Side-chain changes in a minibinder against a putative pre-16S rRNA nuclease

The target is a putative pre-16S rRNA nuclease from Cellvibrionales: MRSTTILAFDYGLSQIGVAIGNTVTKTARPLYLVTATQGKPDWPSIEQLIDEWQPLKLVVGAPVNHEGVDNTMLSHCERFARQLEGRFGLKVTMVDESYSSKEAKSLASTEGHSSDYKDAPIDHYAAAIFLSDFLADT

The starting design is a 94-residue minibinder: SRAEKILSVMDELVEVAKKIKDKEEAKKEMLKELKKLKKKYGLSEDEYDELIDAIYDFFKGLSLEELIIEMAEVFGISVEEVEKFYERLRKAFQ

Here is the predicted structure of the unmutated complex.
């Protein structure tokens, strides 16, 4: 039986937002926040999510490389995507997250979240947004 | 020791590479074996990540000095030992 599940990751140096999507219904929702310590993911937590949901593939958000910008975060996201693929043997697709962060901030403000995003983490909402866009285009 | 553990893992990965000529197949089999070796030798998450990165670097043909230095520090072995690992992999594919 083939899985209909995709997990998406919004990678950050202190936390990783996780969303789950369904390839049949083409819907996505925020799922979980994984701790990262100076860019090092809590791999046991990620493994547990992958074991539980059995995704058919993974998605990683990455900032678009704009002209003249030194994008160290893109390099971190690329390394994370490689490590995901290497650890779990699943195909990883990278997608543009530039507008998803802006949309997530807007959604968080509307829902009464503070303007200080450290007090109200939104990374799993950002992951759900770009996963939803990914599913709509495929 | 940590160094002996890593050198043993590297030896086993080289042996996998020797058996397979197709580079993409070899990469997949090395990653499968590495997952088993993680359990067998009790590799830390950092050690596992660095070995995954090394496999990807090798098959991409990258020679990142910063990664080699990082690997040596994480593994507790010399830069020369890390370079020997890459050379042994190169010889496996002639």
């Amino acid at each position: 039986m083939r899985s209909t599940t995709i997990l998406a990751f919004d990678y950050g140096l202190s936390q990783i937002g996780v969303a789950i999507g369904n390839t049949v219904t083409k819907t996505a929702r925020p799922l979980y926040l994984v701790t990262a310590t100076q860019g090092k993911p809590d791999w046991p937590s990620i493994e547990q999510l992958i074991d539980e949901w059995q995704p058919l593939k993974l998605v990683v958000g990455a900032p678009v490389n704009h002209e003249g910008v030194d994008n160290t975060m893109l390099s971190h996201c690329e390394r994370f995507a490689r490590q995901l693929e290497g650890r779990f043997g699943l195909k990883v697709t990278m997608v543009d997250e530039s507008y998803s962060s802006k949309e997530a901030k807007s959604l968080a403000s509307t829902e009464g979240h503070s303007s200080d995003y450290k007090d109200a983490p939104i990374d799993h909402y950002a992951a759900a947004i770009f996963l939803s866009d990914f599913l709509a285009d495929t | 020791s940590r160094a002996e553990k890593i050198l043993s893992v590297m030896d086993e990965l080289v042996e996998v590479a020797k058996k397979i000529k197709d580079k993409e197949e070899a990469k997949k089999e090395m990653l499968k074996e590495l997952k088993k070796l993680k359990k067998k030798y009790g590799l830390s998450e950092d050690e596992y990540d660095e070995l995954i990165d090394a496999i990807y670097d090798f098959f991409k043909g990258l020679s990142l000095e910063e990664l080699i230095i990082e690997m040596a520090e994480v593994f507790g072995i010399s830069v020369e030992e890390v370079e020997k690992f890459y050379e042994r992999l190169r010889k496996a594919f002639q």

The site on the target comprises K40 in a loop and W43, R79, R82, Q83, E85, G86 and R87 in helices. All other residues named here belong to the binder, which meets this largely basic patch mainly through helix 3. None of these binders has been made or tested, so all structures and binding outcomes are predictions.

Each round alters the reference, meaning the best design so far, and is compared with it. The starting design is the first reference.

Problem 1. I'm tempted to drop D49H with D53S from the panel. Would that mean missing a better binder?

Solution. No, drop it; predicted binding declines sharply. In the reference, D49 hydrogen-bonds to target W43, rests against Q83 and forms a salt bridge with R87, while D53 pairs with target R79. The variant finds no reliable placement. Removing helix 3 acids that face arginines is a likely cause, though neither substitution can be blamed alone.

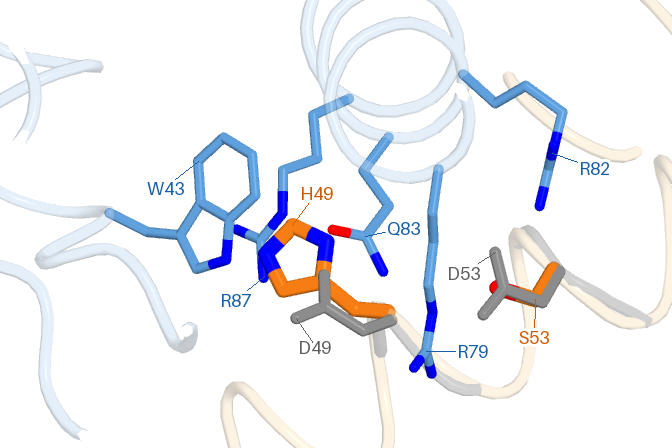
D49H and D53S near target W43, R79, Q83 and R87, with old side chains gray, new ones orange and target residues blue. Dashes in these pictures mark polar contacts in a single prediction; the description keeps to bonds found in a majority of the models.

Problem 2. Could you let me know whether D57V tends to improve or spoil binding?

Solution. It tends to spoil predicted binding. Neither side chain at this helix 3 position keeps a contact with the target, but binder I52 loses its packing against target R87. Valine is a poor helix former, so the effect may be indirect.

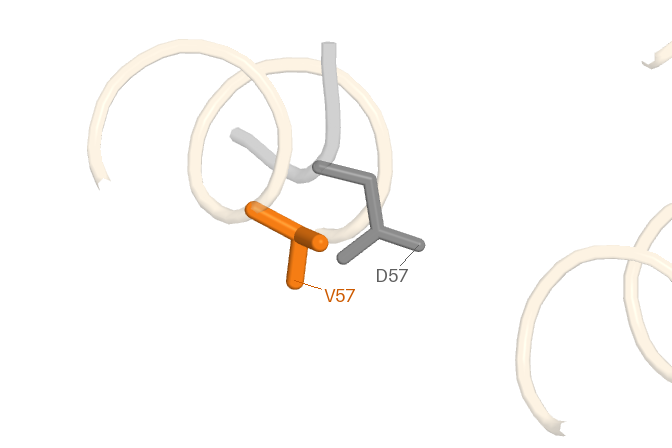
D57V, with no target residue near enough to draw.

Problem 3. Can you tell me whether E66Q improves or worsens binding?

Solution. It improves predicted binding, and E66Q joins the reference. Position 66, on helix 4, has no lasting target contact before or after. Elsewhere, target Q83 gains a backbone hydrogen bond with D49, packing with I52 and a hydrogen bond with D53, while binder E70 loses its salt bridge to target R79. Removing the charge may let helix 3 settle more snugly.

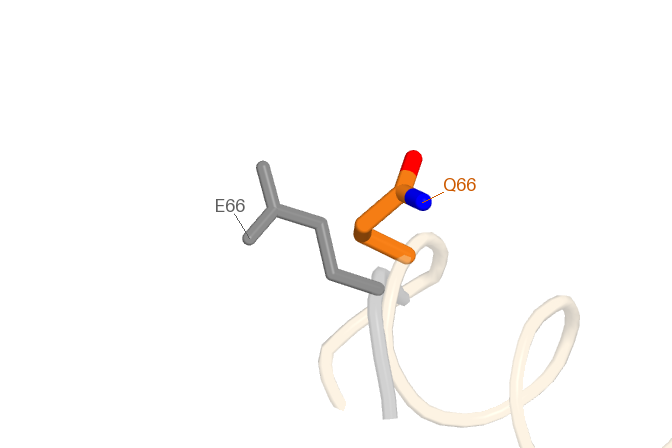
E66Q, with no target residue in drawing range.

Problem 4. How does L31Y fare against the reference?

Solution. It is predicted to fare far worse. Leucine and tyrosine both reach from helix 2 to target G86, and binder K27 gains a salt bridge to target E85. However, E45 and D49 lose their hold on target W43, and I52 comes away from target R87. The bulkier ring may tilt the binder out of position.

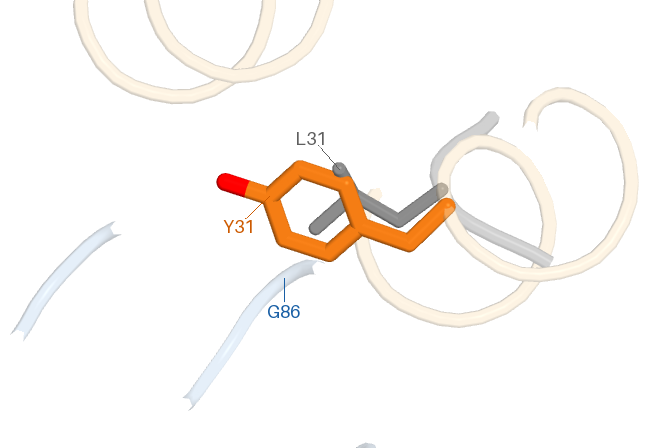
L31Y beside target G86.

Problem 5. Would S63P be preferred over the reference for engaging the target?

Solution. No; they are predicted to bind about equally, so S63 stays. Neither serine nor proline engages the target steadily from this loop position, which seems to tolerate a stiffer backbone.

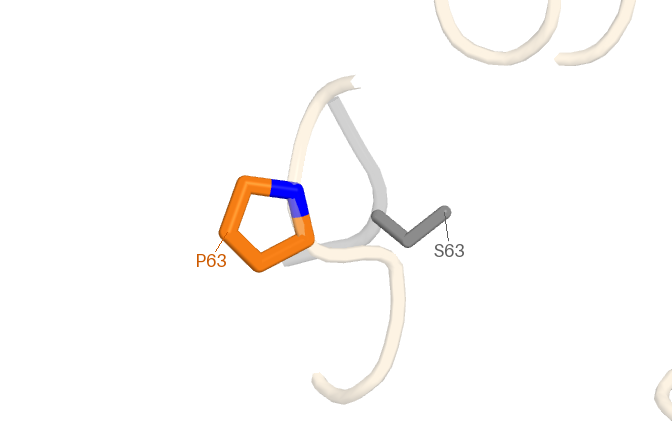
S63P, with no target residue close enough to show.

Problem 6. Does K35Q with E45K strengthen or weaken the complex?

Solution. It greatly weakens the modelled complex. K35, on helix 2, only grazes target R87, whereas E45, on helix 3, forms a salt bridge with it and lies against target W43. The variant has no dependable binding mode. A lysine facing arginine is the natural suspect, but the substitutions are not separated here.

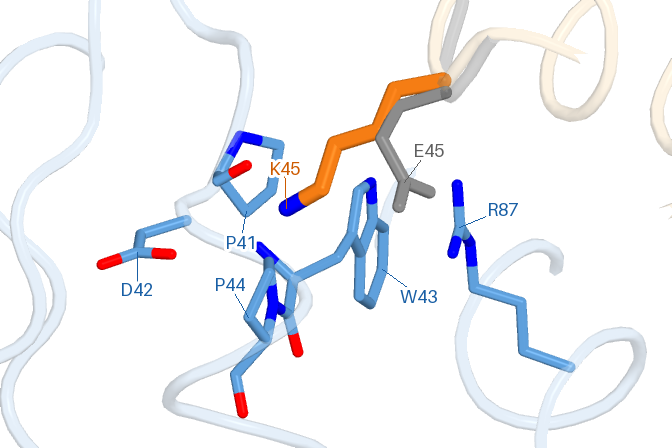
E45K near target W43, P44 and R87.

Problem 7. Would dropping E45Q with D49S mean missing a better binder?

Solution. No; predicted binding falls steeply. E45 and D49 both pair with target R87 and touch W43, and with both made neutral the binder cannot be placed with confidence. R87 probably needs an acidic partner, although this round cannot apportion the loss.

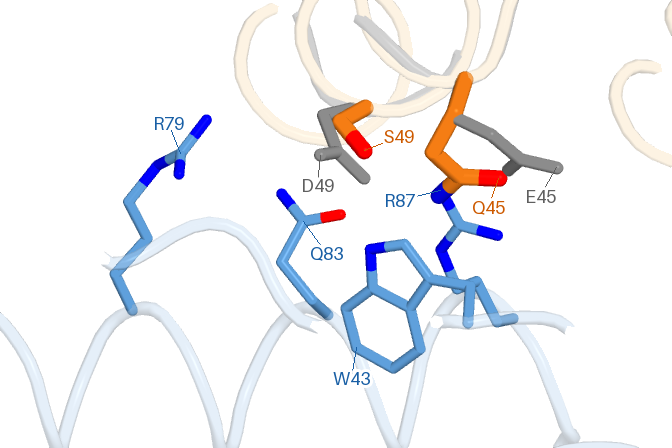
E45Q and D49S near target W43, Q83 and R87.

Problem 8. Please let me know whether D49I tends to improve or spoil binding.

Solution. It is predicted to spoil it badly. D49 makes polar contacts with target W43, Q83 and R87, and no convincing complex emerges with isoleucine. A branched hydrocarbon side chain offers no hydrogen bonds and probably fits this polar spot poorly.

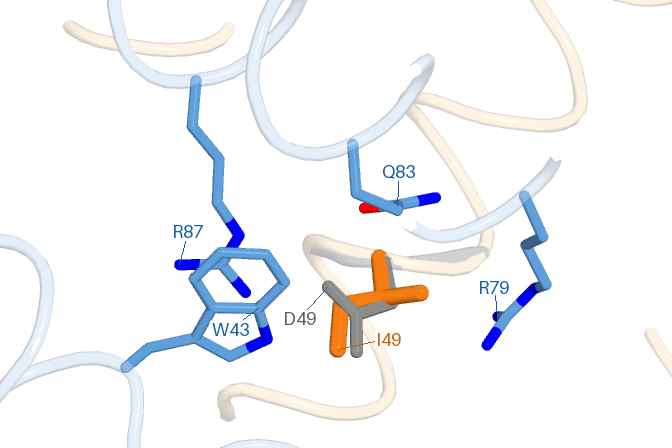
D49I near target W43, Q83 and R87.

Problem 9. Can you tell me whether D46N with D49S improves or worsens binding?

Solution. The pair improves predicted binding, and both enter the reference. On helix 3, D46 forms a salt bridge with target K40, which N46 merely brushes. S49 gives up aspartate's bond to target W43 and salt bridge to R87, but keeps the backbone hydrogen bond with Q83 and adds hydrogen bonds to Q83 and R87.

Binder Y56 also gains packing against target G86, while E45, E50 and D53 lose contacts with target W43, R79 and R82, respectively. The small serine may allow a closer fit that outweighs these losses, but neither substitution earns the credit alone.

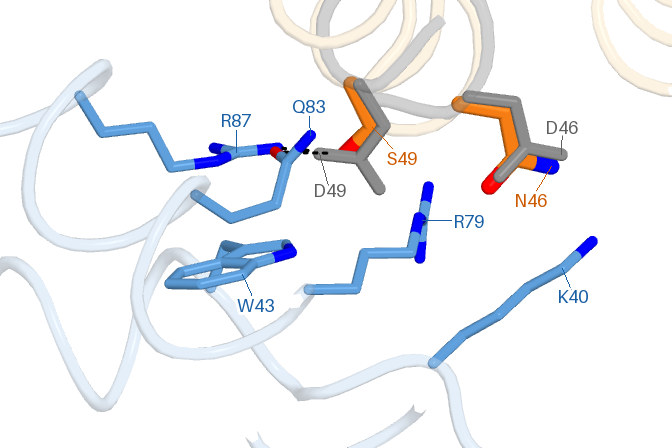
D46N and D49S near target K40, W43, Q83 and R87.

Problem 10. Briefly, how does S49E fare compared with the reference?

Solution. It fares far worse in the prediction. Serine's hydrogen bonds to target Q83 and R87 give way to an uncertain placement. Glutamate's charge should suit R87, so its length is the likelier problem.

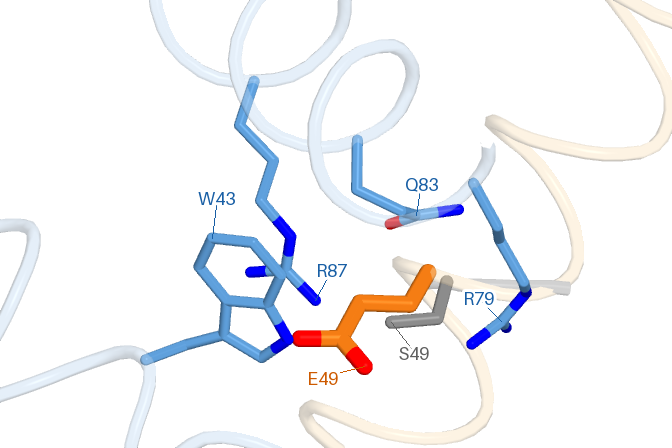
S49E near target W43, Q83 and R87.

Problem 11. Would E45Q be preferred over the reference?

Solution. No, the reference is predicted to bind far better. E45 holds target R87 through a salt bridge and a backbone hydrogen bond, and the glutamine variant docks unreliably. Because the side chains are similar in size, this lone substitution suggests that the charge matters.

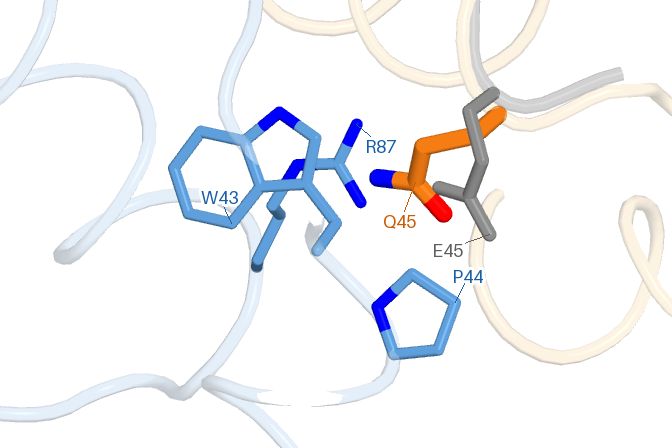
E45Q near target W43, P44 and R87.

Problem 12. Does Y56R strengthen or weaken the complex?

Solution. It severely weakens the computed complex. Y56, on helix 3, lies against target R82 and G86 and hydrogen-bonds to E85. Arginine yields no trustworthy arrangement, perhaps because it removes the flat ring and brings positive charge close to R82.

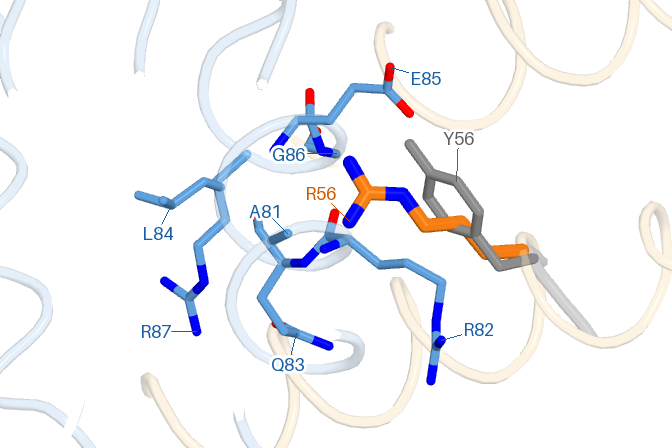
Y56R near target R82, E85 and G86.

Problem 13. I'm tempted to leave out I52V. Would I miss a better binder?

Solution. No, leave it out; expected binding drops sharply. I52, on helix 3, nestles against target Q83, G86 and R87, whereas the valine variant has no settled position. Glycine leaves the target backbone exposed, and valine, one carbon smaller, may fail to fill the space over it.

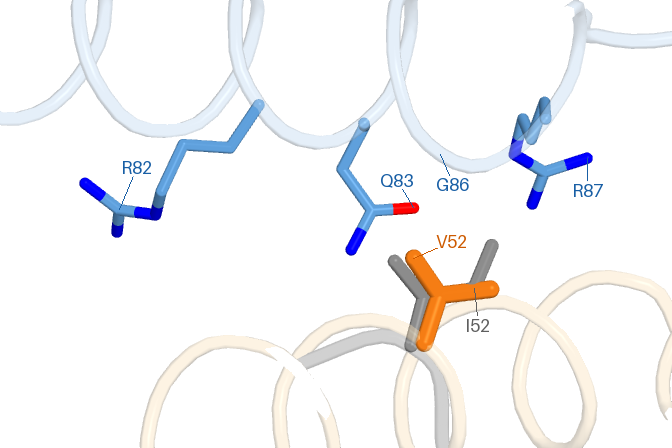
I52V near target Q83, G86 and R87.

Problem 14. Could you say whether S49D with Y56S tends to improve or spoil binding?

Solution. It is predicted to spoil it severely. In the reference, S49 bonds to target Q83 and R87, and Y56 engages target R82, E85 and G86. The variant's placement is doubtful. Earlier references accommodate D49, which makes the missing ring the stronger suspect, though Y56S is not isolated.

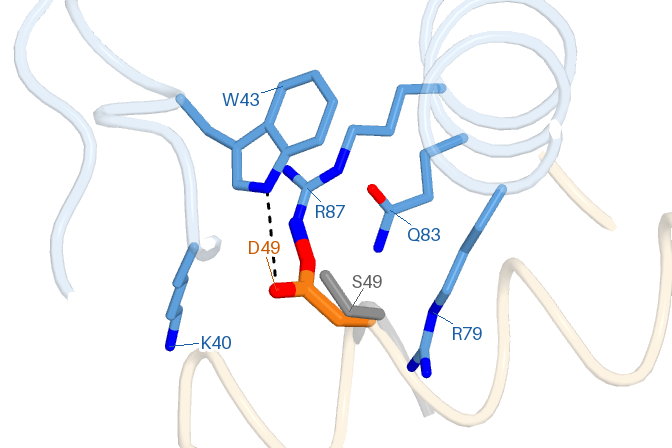
S49D near target W43, Q83 and R87.

Problem 15. Can you tell me whether L62P improves or worsens binding?

Solution. It greatly worsens predicted binding. This loop position has no persistent target contact in either form, and binder E50 even regains its salt bridge to target R79. The contacts do not explain the result; proline may disturb the binder's own fold.

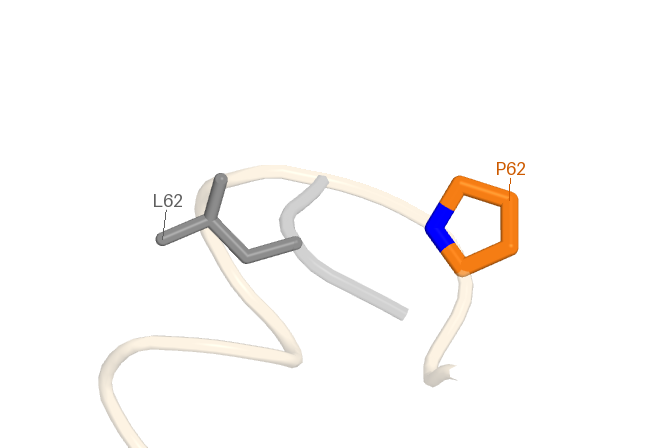
L62P, with no target residue near enough to appear.

Problem 16. How does D53E fare against the reference?

Solution. It is predicted to fare better and becomes the reference. D53 forms a salt bridge with target R79 and a hydrogen bond with Q83. E53 keeps the Q83 bond, lies along R79 and pairs with R82. Binder E50 now pairs with R79, and K35 hydrogen-bonds to the backbone of target R87, though Y56 leaves target G86. The extra reach seems to let each of these acids serve its own arginine.

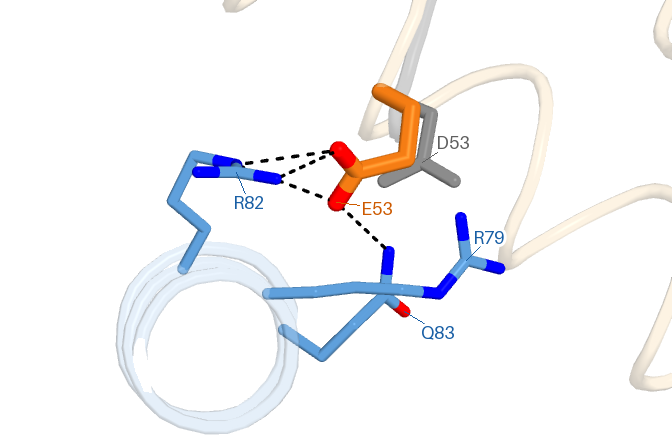
D53E near target R79, R82 and Q83.

Problem 17. Would E50W be preferred over the reference?

Solution. No, the reference is expected to bind much better. E50, on helix 3, forms a salt bridge with target R79, and the tryptophan variant gives no credible docking. Lost charge, added bulk or both could be responsible.

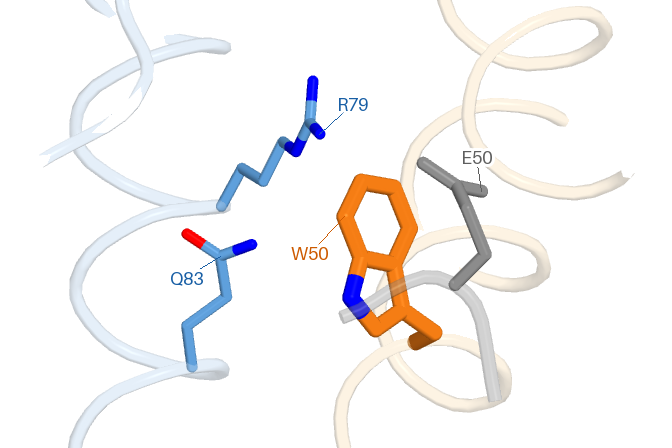
E50W near target R79 and Q83.

Problem 18. Does S49H strengthen or weaken the complex?

Solution. It greatly weakens the predicted complex. Serine hydrogen-bonds to target Q83 and R87, while histidine leaves the binding mode unresolved. Histidine can also form hydrogen bonds, so its ring is probably too large here.

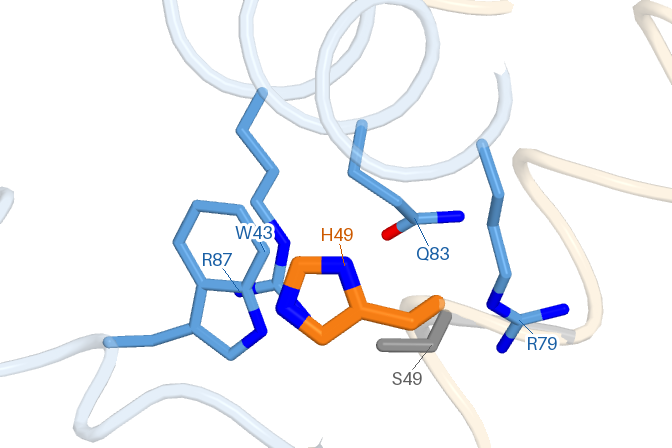
S49H near target W43, Q83 and R87.

Problem 19. If I drop E53Q from the panel, would I miss a better binder?

Solution. No, drop it; computed binding declines steeply. E53 touches target R79, pairs with R82 and hydrogen-bonds to Q83, but the glutamine variant cannot be positioned reliably. Length is preserved, which points to the missing negative charge.

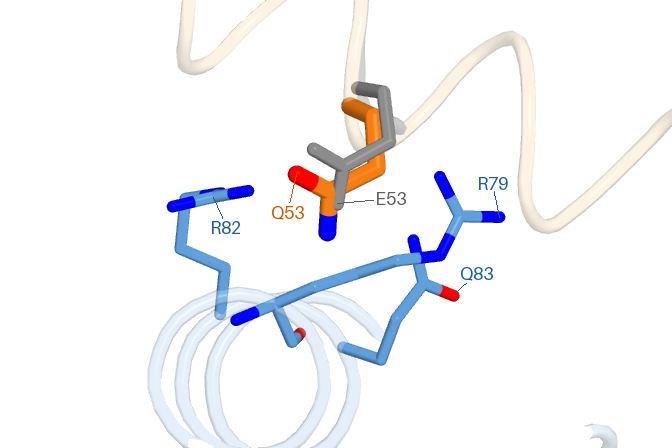
E53Q near target R79, R82 and Q83.

The best design overall comes from round 16 and carries D46N, D49S, D53E and E66Q. It is predicted to bind far better than the start, with a confidently modelled interface.

Its sequence is: SRAEKILSVMDELVEVAKKIKDKEEAKKEMLKELKKLKKKYGLSENEYSELIEAIYDFFKGLSLEQLIIEMAEVFGISVEEVEKFYERLRKAFQ

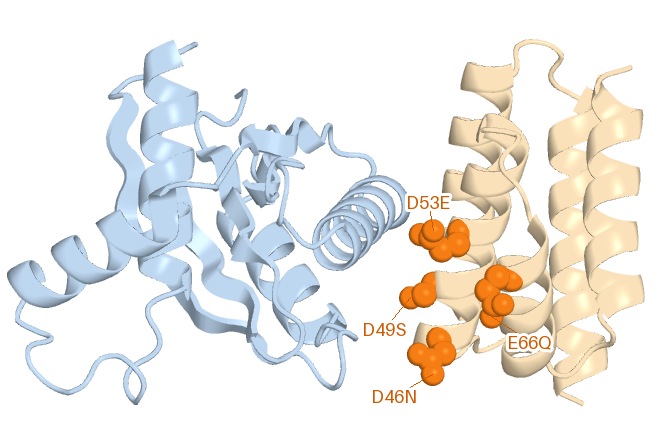
The final complex, with the target pale blue, the binder pale orange and side chains that differ from the start as orange spheres.

The predictions favor a binder whose helix 3 presents acids to the target's arginines: E45 to R87, E50 to R79 and E53 to R82. Glutamine is a poor stand-in at 45 or 53, and glutamate is preferred to aspartate at 53. Not every acid is needed, since E66Q is favored, as is D46N together with D49S. Position 49 appears to need a small polar side chain that bonds to target Q83 and R87.

The favored design also packs closely, with I52 against target Q83, G86 and R87, and the Y56 ring on target R82 while it hydrogen-bonds to E85. Binder L31 on target G86, and Y48 and K35 at target R87, complete the interface. The predictions argue against larger side chains at 31 and 49, tryptophan at 50, a smaller side chain at 52 and loss of the ring at 56. Away from the direct contacts, they disfavor valine at 57 and proline at 62.